The target was a phosphohydrolase-associated domain-containing protein from Hyphomicrobiales: MFKNLYFHDSVVVRRHAADKIVQDLFDICFSDPSIMPSEWQSGCETLDDAGRARRVADYLAGMTDNYAVREHRRLFDHTPDLA

The starting binder was an 80-residue minibinder: PEEDEERISIFQRPLFSVMLRKMVEIYEKKGKKISPETIEELEQLADDAMKAAGGKGREEFIKIVRKFSDAVLEILEKAD

The predicted pose of the binder on its target:
């Protein structure tokens, strides 16, 4: 029973700030793991692309909302409001 | 504790979608041919993970993300 799911139609269109923040953080951390804290970077040089993507996902999964917004502001010229 | 009790509402849905798309892209670049049936299976896994994550705390959300990534990688390894 998928009452609020939009992924099922193969196109998930998300236009709010959280989608942008997560996508941006994922892409930049995947491209340059040194952006992540040292404990999250450790061992990334031995990971293949899939392992690196998983490591980045694990890092993002642990973020609070406030931490994610602060990191996005630090790394990007503009950060959408979450209000 | 704020980190432990803060709901992860802004990342719950987008993270699963972002991760799935990236993993598919990686495996397609490795030469895998990912059938429509496999895409449907992966989408079902993402649906199940999002439902399981609903209303959970951060620790449980992290565990669900890891289970999801394990399952996705297993399926993609078997593709083609």
């Amino acid at each position: 029973m998928f009452k609020n799911l939009y992924f099922h139609d193969s196109v998930v269109v998300r236009r709010h700030a959280a989608d942008k923040i997560v996508q941006d953080l994922f892409d930049i951390c995947f491209s340059d793991p040194s952006i992540m804290p040292s404990e999250w970077q450790s061992g990334c040089e031995t990971l293949d692309d899939a392992g690196r993507a998983r490591r980045v996902a694990d890092y993002l999964a642990g973020m609070t909302d406030n931490y994610a917004v602060r990191e996005h502001r630090r790394l990007f010229d503009h950060t959408p409001d979450l209000a | 504790p704020e980190e432990d009790e803060e709901r992860i509402s802004i990342f719950q849905r987008p993270l699963f979608s972002v991760m799935l798309r990236k993993m598919v892209e990686i495996y397609e670049k490795k030469g895998k041919k990912i059938s429509p049936e496999t895409i449907e299976e992966l989408e079902q896994l993402a649906d199940d993970a999002m439902k399981a994550a609903g209303g959970k705390g951060r620790e449980e959300f992290i565990k669900i993300v890891r289970k999801f990534s394990d399952a996705v990688l297993e399926i993609l390894e078997k593709a083609d």

The site was a largely helical surface of the target. Its nonpolar part included A18, V22, F26, F30 and the small side chains of A50, A53, A57 and A61, with charged residues such as D19, D49, R54, D58 and D65 nearby. The binder laid helix 1 across it, from I10 to I26, while helix 3 covered target A61 and G62 and formed salt bridges with target R54 and D58.

All structures and effects described here are predictions from a structural model, plausible but untested by experiment. Each trial modified the reference, meaning the best design so far, and was compared with it. Substitutions always refer to the binder.

## Trial 1: three positions along helix 1

F11L/K22R/I26L made predicted affinity much lower, and the starting design remained the reference. Binder F11 had packed against target I21, V22 and A68, whereas leucine reached only D65. R22 gained a salt bridge to target D27 but left F30, and both L26 and the binder's M23 lost target A50. Nonpolar packing thinned at both ends of the helix, though no single substitution could be blamed.

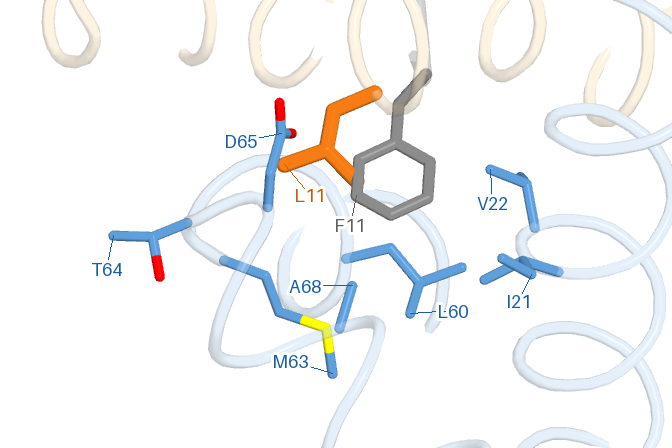
F11L among target I21, V22, D65 and A68, with the old side chain in gray, the new one in orange and target residues in blue. Throughout, dashed lines are the polar contacts of just the one model drawn; a bond that most other predictions lack is treated as absent in the text.

## Trial 2: proline in helix 3

D70P left computed binding about the same and was not kept. It removed the salt bridge to target R54, and the binder shifted, also separating its R66 from target D58. New contacts may have compensated, including a hydrogen bond from the backbone of binder I10 to target D65.

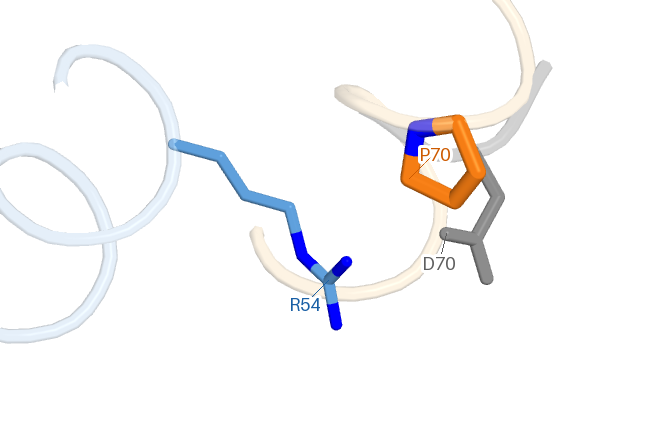
D70P beside target R54.

## Trial 3: the margins of the interface

R7W/R21Q/F61I ranked about level with the reference, which stayed in place. Loop position 7 had no steady contact with either side chain, and Q21 merely grazed target Q23. On helix 3, isoleucine loosened the contact that F61 had made with target A61, while binder R58 gained a hydrogen bond to the backbone of target G62. These small changes had little net effect.

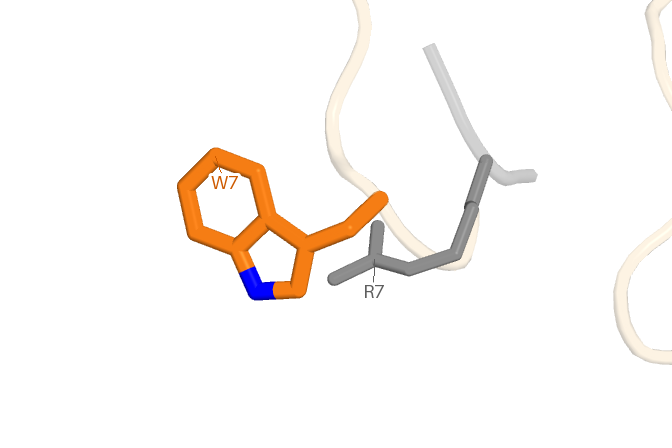
R7W, with no target residue near enough to be drawn.

## Trial 4: a charge at position 14

With P14R, predicted affinity was essentially unchanged, so proline stayed. Arginine preserved this helix 1 position's packing on target D19 and V22 and added a salt bridge to D19. An exposed ion pair often barely repays the cost of shedding water and immobilizing a long side chain, which may have been the case here.

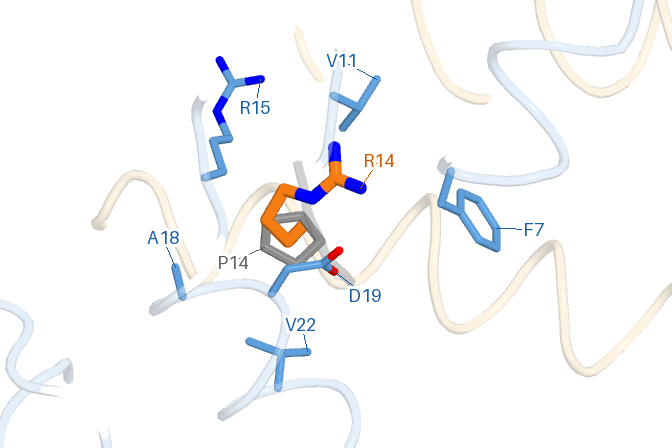
P14R near target A18, D19 and V22.

## Trial 5: position 15 and two outlying residues

Computed binding went down sharply with S9N/L15M/Y27L, and the set was discarded. Binder L15, on helix 1, had spanned target V22, A57, L60 and A61; methionine kept all but V22. N9 and L27 lost their predecessors' faint contacts with target D65 and A50. A poorer fit of flexible methionine in the nonpolar center was plausible, but the contacts did not fully explain so large a drop.

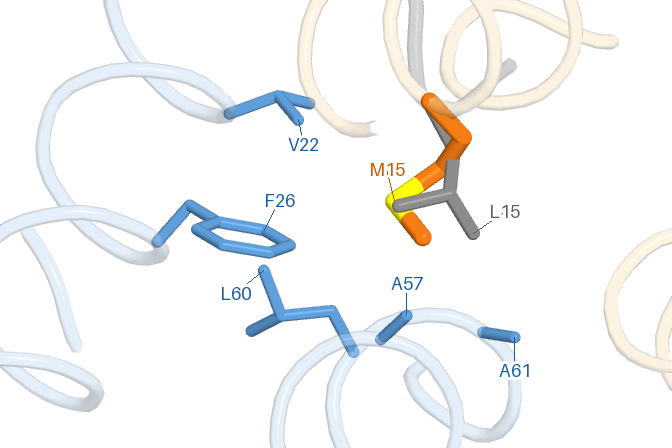
L15M among target V22, F26, A57, L60 and A61.

## Trial 6: leucine at position 22

K22L ranked worse and was dropped. Lysine's hydrocarbon stem had lain against target F26 and F30, and leucine touched the same rings. The binder moved, however: its L15 and M19 gained target F26, while L15 lost A57 and M23 lost A50. Lysine may have suited this helix 1 position because it could cover the rings without disturbing neighboring packing.

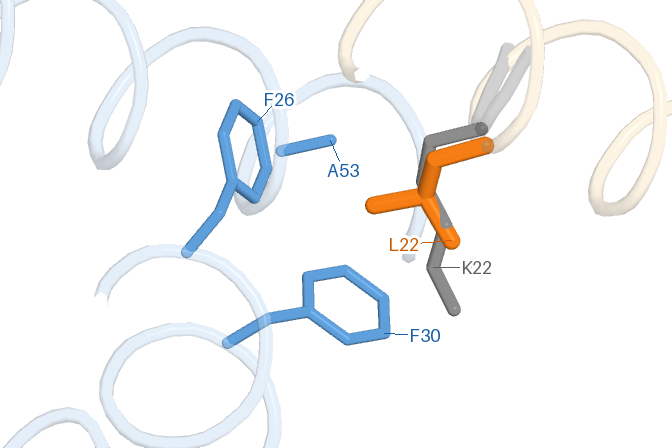
K22L beside target F26, F30 and A53.

## Trial 7: helices 1 and 2

Predicted affinity decreased greatly with M19K/I26L/E43K, leaving the reference unchanged. K19 still packed on target A57, but brought a charge to a nonpolar spot near target R54. L26 again missed target A50, and binder M23 lost target A53 and R54. On helix 2, position 43 gave up only a glancing contact with target F7. The helix 1 substitutions were the likelier causes, although neither was tested alone.

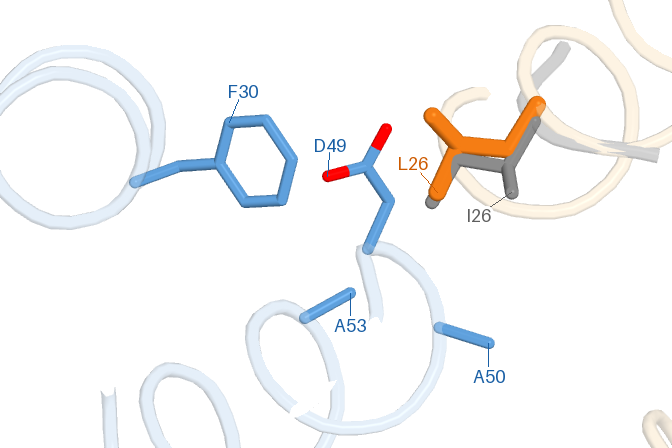
I26L facing target F30, D49, A50 and A53.

## Trial 8: positions 22, 26 and 62

K22R/I26V/I62L ranked far worse and was rejected. Arginine again traded target F30 for a salt bridge to D27. The shorter V26 held only target D49, losing F30 and A50, and L62 on helix 3 kept target A61 but not G62. In the shifted pose, binder M23 also left target A50 and A53. Uncovering the patch around F30 and A50 probably outweighed the new ion pair.

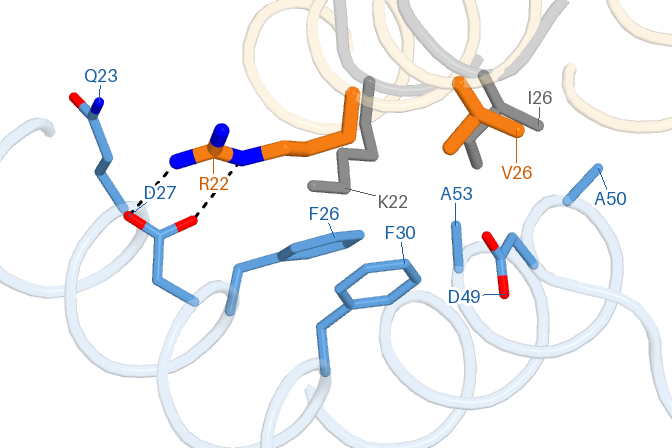
K22R and I26V near target F26, D27, F30, D49 and A50.

## Trial 9: polar side chains around the rim

Predicted affinity was higher with F11T/K30R/S69E, which became the new reference. T11 gave up target I21 but retained V22 and A68, and hydrogen-bonded to D65 through both side chain and backbone. At the far end of helix 1, K30 had only brushed target D48, whereas arginine formed salt bridges with D48 and D49. On helix 3, E69 replaced serine's hydrogen bond to target R54 with a salt bridge, despite lying near the like charge of D58.

The pose shifted as well. Better polar matching around the rim was a reasonable explanation for the gain, but the credit belonged to the set as a whole.

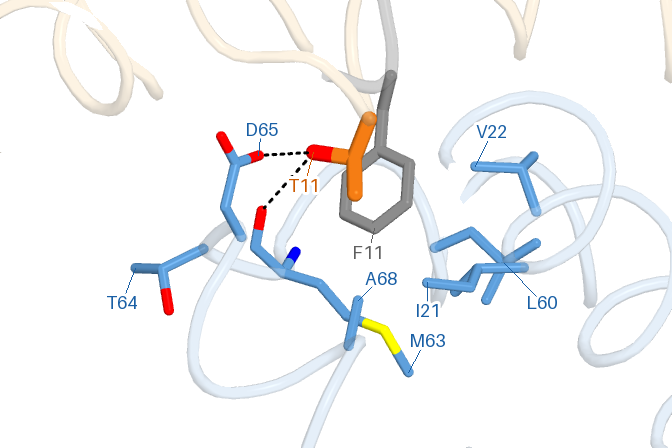
F11T among target I21, V22, D65 and A68.

## Trial 10: an amide at position 26

I26Q sent computed binding far down and was not retained. Isoleucine had packed on target F30 and D49; with glutamine, no reliable bound arrangement emerged, so there were no new contacts to interpret. This lone substitution showed how sensitive the position was. Together with the earlier leucine and valine variants, it suggested that isoleucine's shape mattered as well as its nonpolar character.

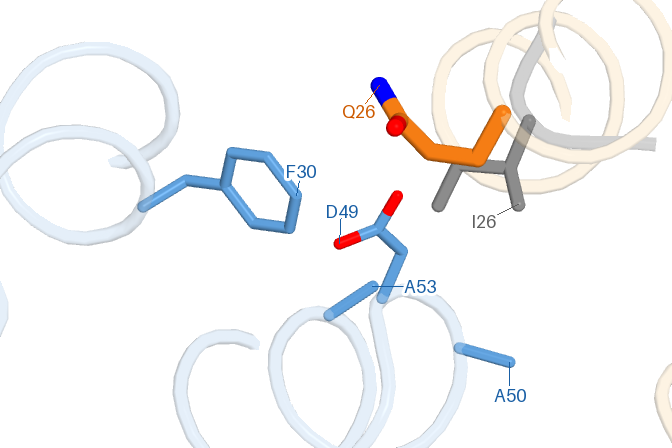
I26Q with target F30, D49, A50 and A53.

## Trial 11: a ring and a charge reversal

I10V/L15F/R66E lowered predicted affinity, and the reference stood. V10 left target A18 for L82 and made a backbone hydrogen bond to D65. F15 touched target A57, L60 and A61, just as leucine had. On helix 3, E66 lost arginine's salt bridge to target D58, and binder R21 also lost its hydrogen bond to target Q23. The charge reversal may have hurt, but a cost from the bulkier F15 could not be excluded.

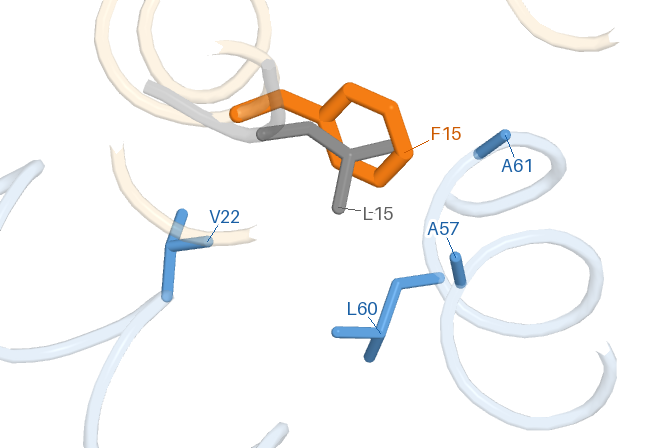
L15F among target V22, A57, L60 and A61.

## Trial 12: tyrosine at position 19

M19Y increased predicted affinity and was carried into the reference. In the middle of helix 1, methionine had packed only on target A57, whereas tyrosine extended over A53, R54 and A57. Alanines leave room for a flat ring, and an arginine side chain offers it further surface. This broader fit probably explained the gain, even though binder M23 lost target A53 and binder R13 lost target R15.

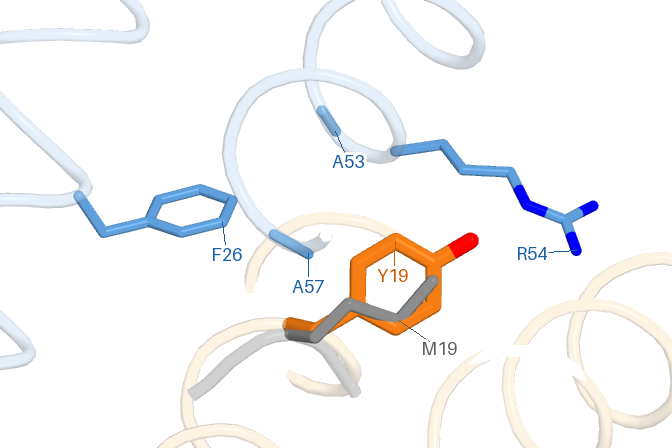
M19Y beside target F26, A53, R54 and A57.

## Trial 13: a longer acid on helix 2

D47E made no appreciable difference to computed binding and was left out. Neither acid contacted the target steadily. The backbone hydrogen bond from binder I10 to target D65 disappeared without evident cost.

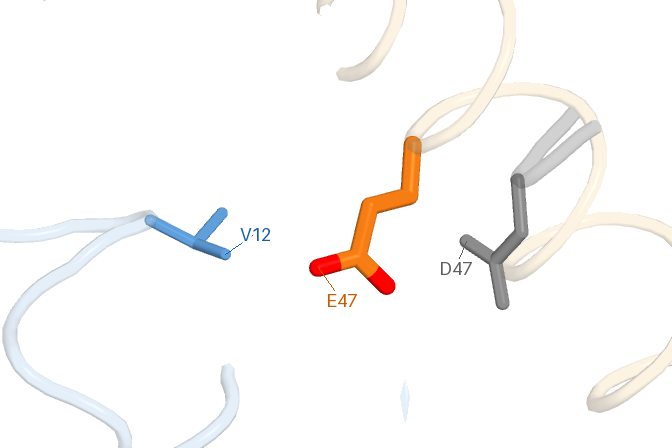
D47E with target V12.

## Trial 14: arginine at position 17

The design carrying S17R ranked about the same, so serine remained. Neither side chain at this helix 1 position engaged the target. Elsewhere, binder L15 regained target V22, while I10 lost its contacts with target A18 and D65, changes that may have offset each other.

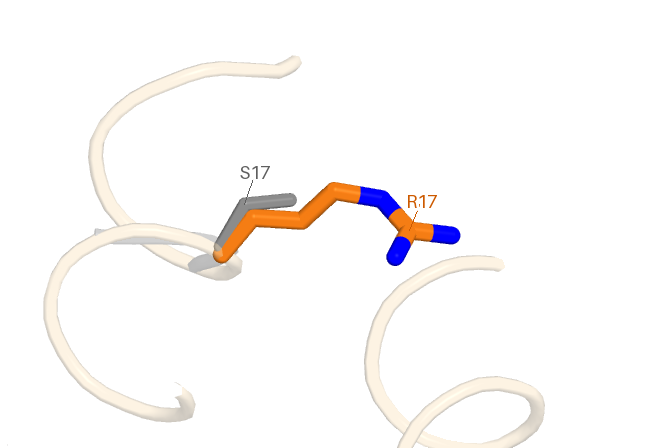
S17R, with no target residue close enough to be shown.

## Trial 15: positions 19, 30 and 69

Predicted affinity was much lower with Y19W/R30K/E69N, and none of them was adopted. In a shifted pose, W19 packed on target F26, A53 and A57 and hydrogen-bonded to the A53 backbone, but lost R54. K30 only skimmed target D48, and N69 only skimmed R54, A57 and D58. The salt bridges at both positions were gone, which supported their value, although the larger ring may also have contributed to the decline.

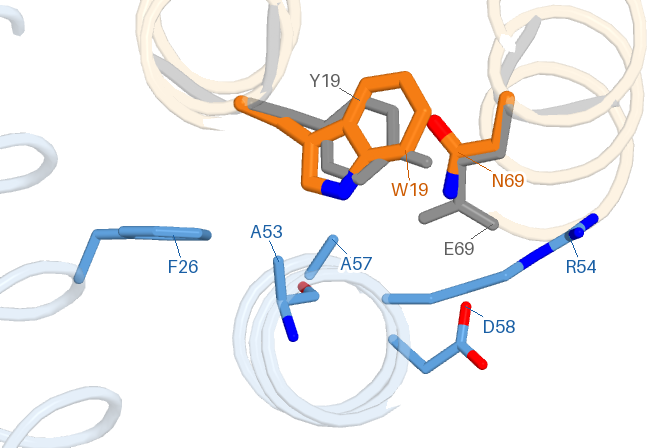
Y19W and E69N near target F26, A53, R54, A57 and D58, with the old binder laid onto the new pose.

## Trial 16: glycine in the loop

Computed binding held roughly steady with S9G, which was not kept. Glycine removed serine's hydrogen bond to target D65, and binder I10 lost its own, along with its packing on target L82. Binder Q12 gained a hydrogen bond to the backbone of target M63. This edge of the interface seemed able to exchange one polar contact for another.

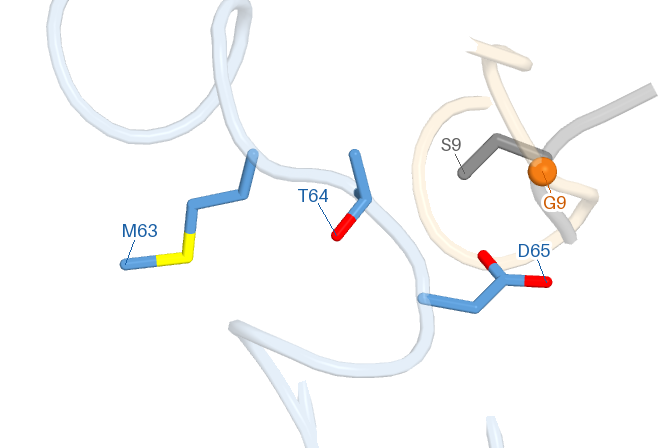
S9G near target M63, T64 and D65.

## Trial 17: positions 14, 17 and 62

P14A/S17R/I62L left predicted affinity about where it was, and the reference was retained. A14 kept target A18 and V22 but lost D19, R17 again had no steady partner, and L62 packed on target A61 as isoleucine had. The tolerance of I62L here suggested that the loss in trial 8 came mainly from position 22 or 26.

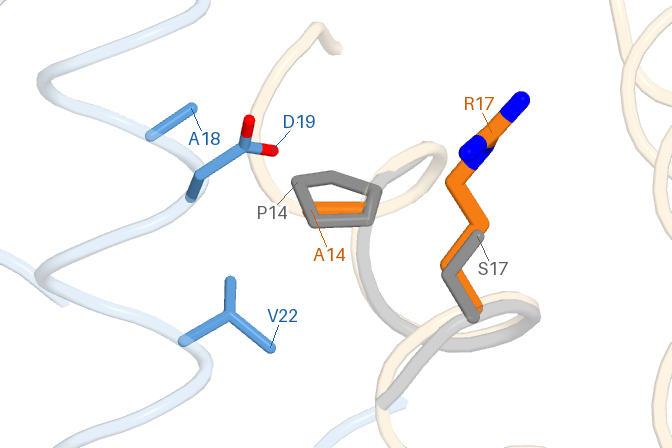
P14A and S17R with target A18, D19 and V22.

## The resulting design

The best design came from trial 12 and carried F11T/M19Y/K30R/S69E. It ranked far better than the start, and its interface was predicted with confidence.

Its sequence was: PEEDEERISITQRPLFSVYLRKMVEIYEKRGKKISPETIEELEQLADDAMKAAGGKGREEFIKIVRKFEDAVLEILEKAD

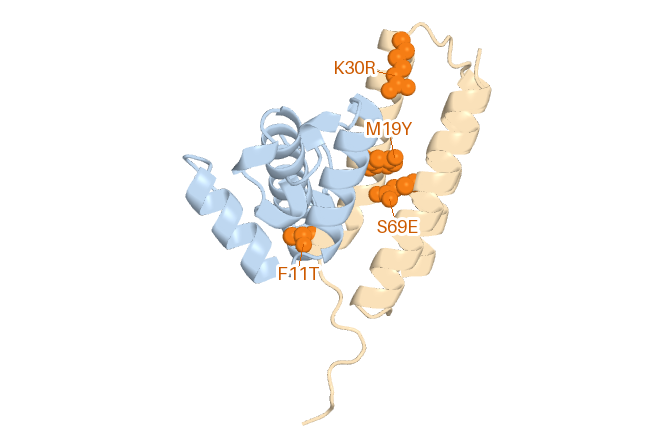
The final complex, with the target in pale blue, the binder in pale orange and side chains that differ from the start as orange spheres.

## What the target wanted

The predictions favored a closely fitted helix 1. Binder I26 against target F30 and D49, K22 along F26 and F30, and Y19 over A53, R54 and A57 each had support from a single substitution. Leucine was preferred at position 15, on target A57, L60 and A61, though only combined trials tested it. Binder V18, M23, F61, I62 and V65 supplied further packing.

At the rim, the predictions favored complementary charges: binder R30 facing target D48 and D49, and E69 facing R54. T11 arrived with them, but in the final model the hydrogen bonds to target D65 came from binder S9 and I10. Binder positions 9, 14, 17, 47 and 70 tolerated the single changes tried.

The clearest things to avoid were a polar side chain at position 26 and leucine at 22. Other replacements of I26, K22 or L15, and lysine or tryptophan at 19, appeared only in combinations with lower predicted affinity. A new salt bridge was no guarantee of better computed binding, especially where nonpolar packing was lost in exchange.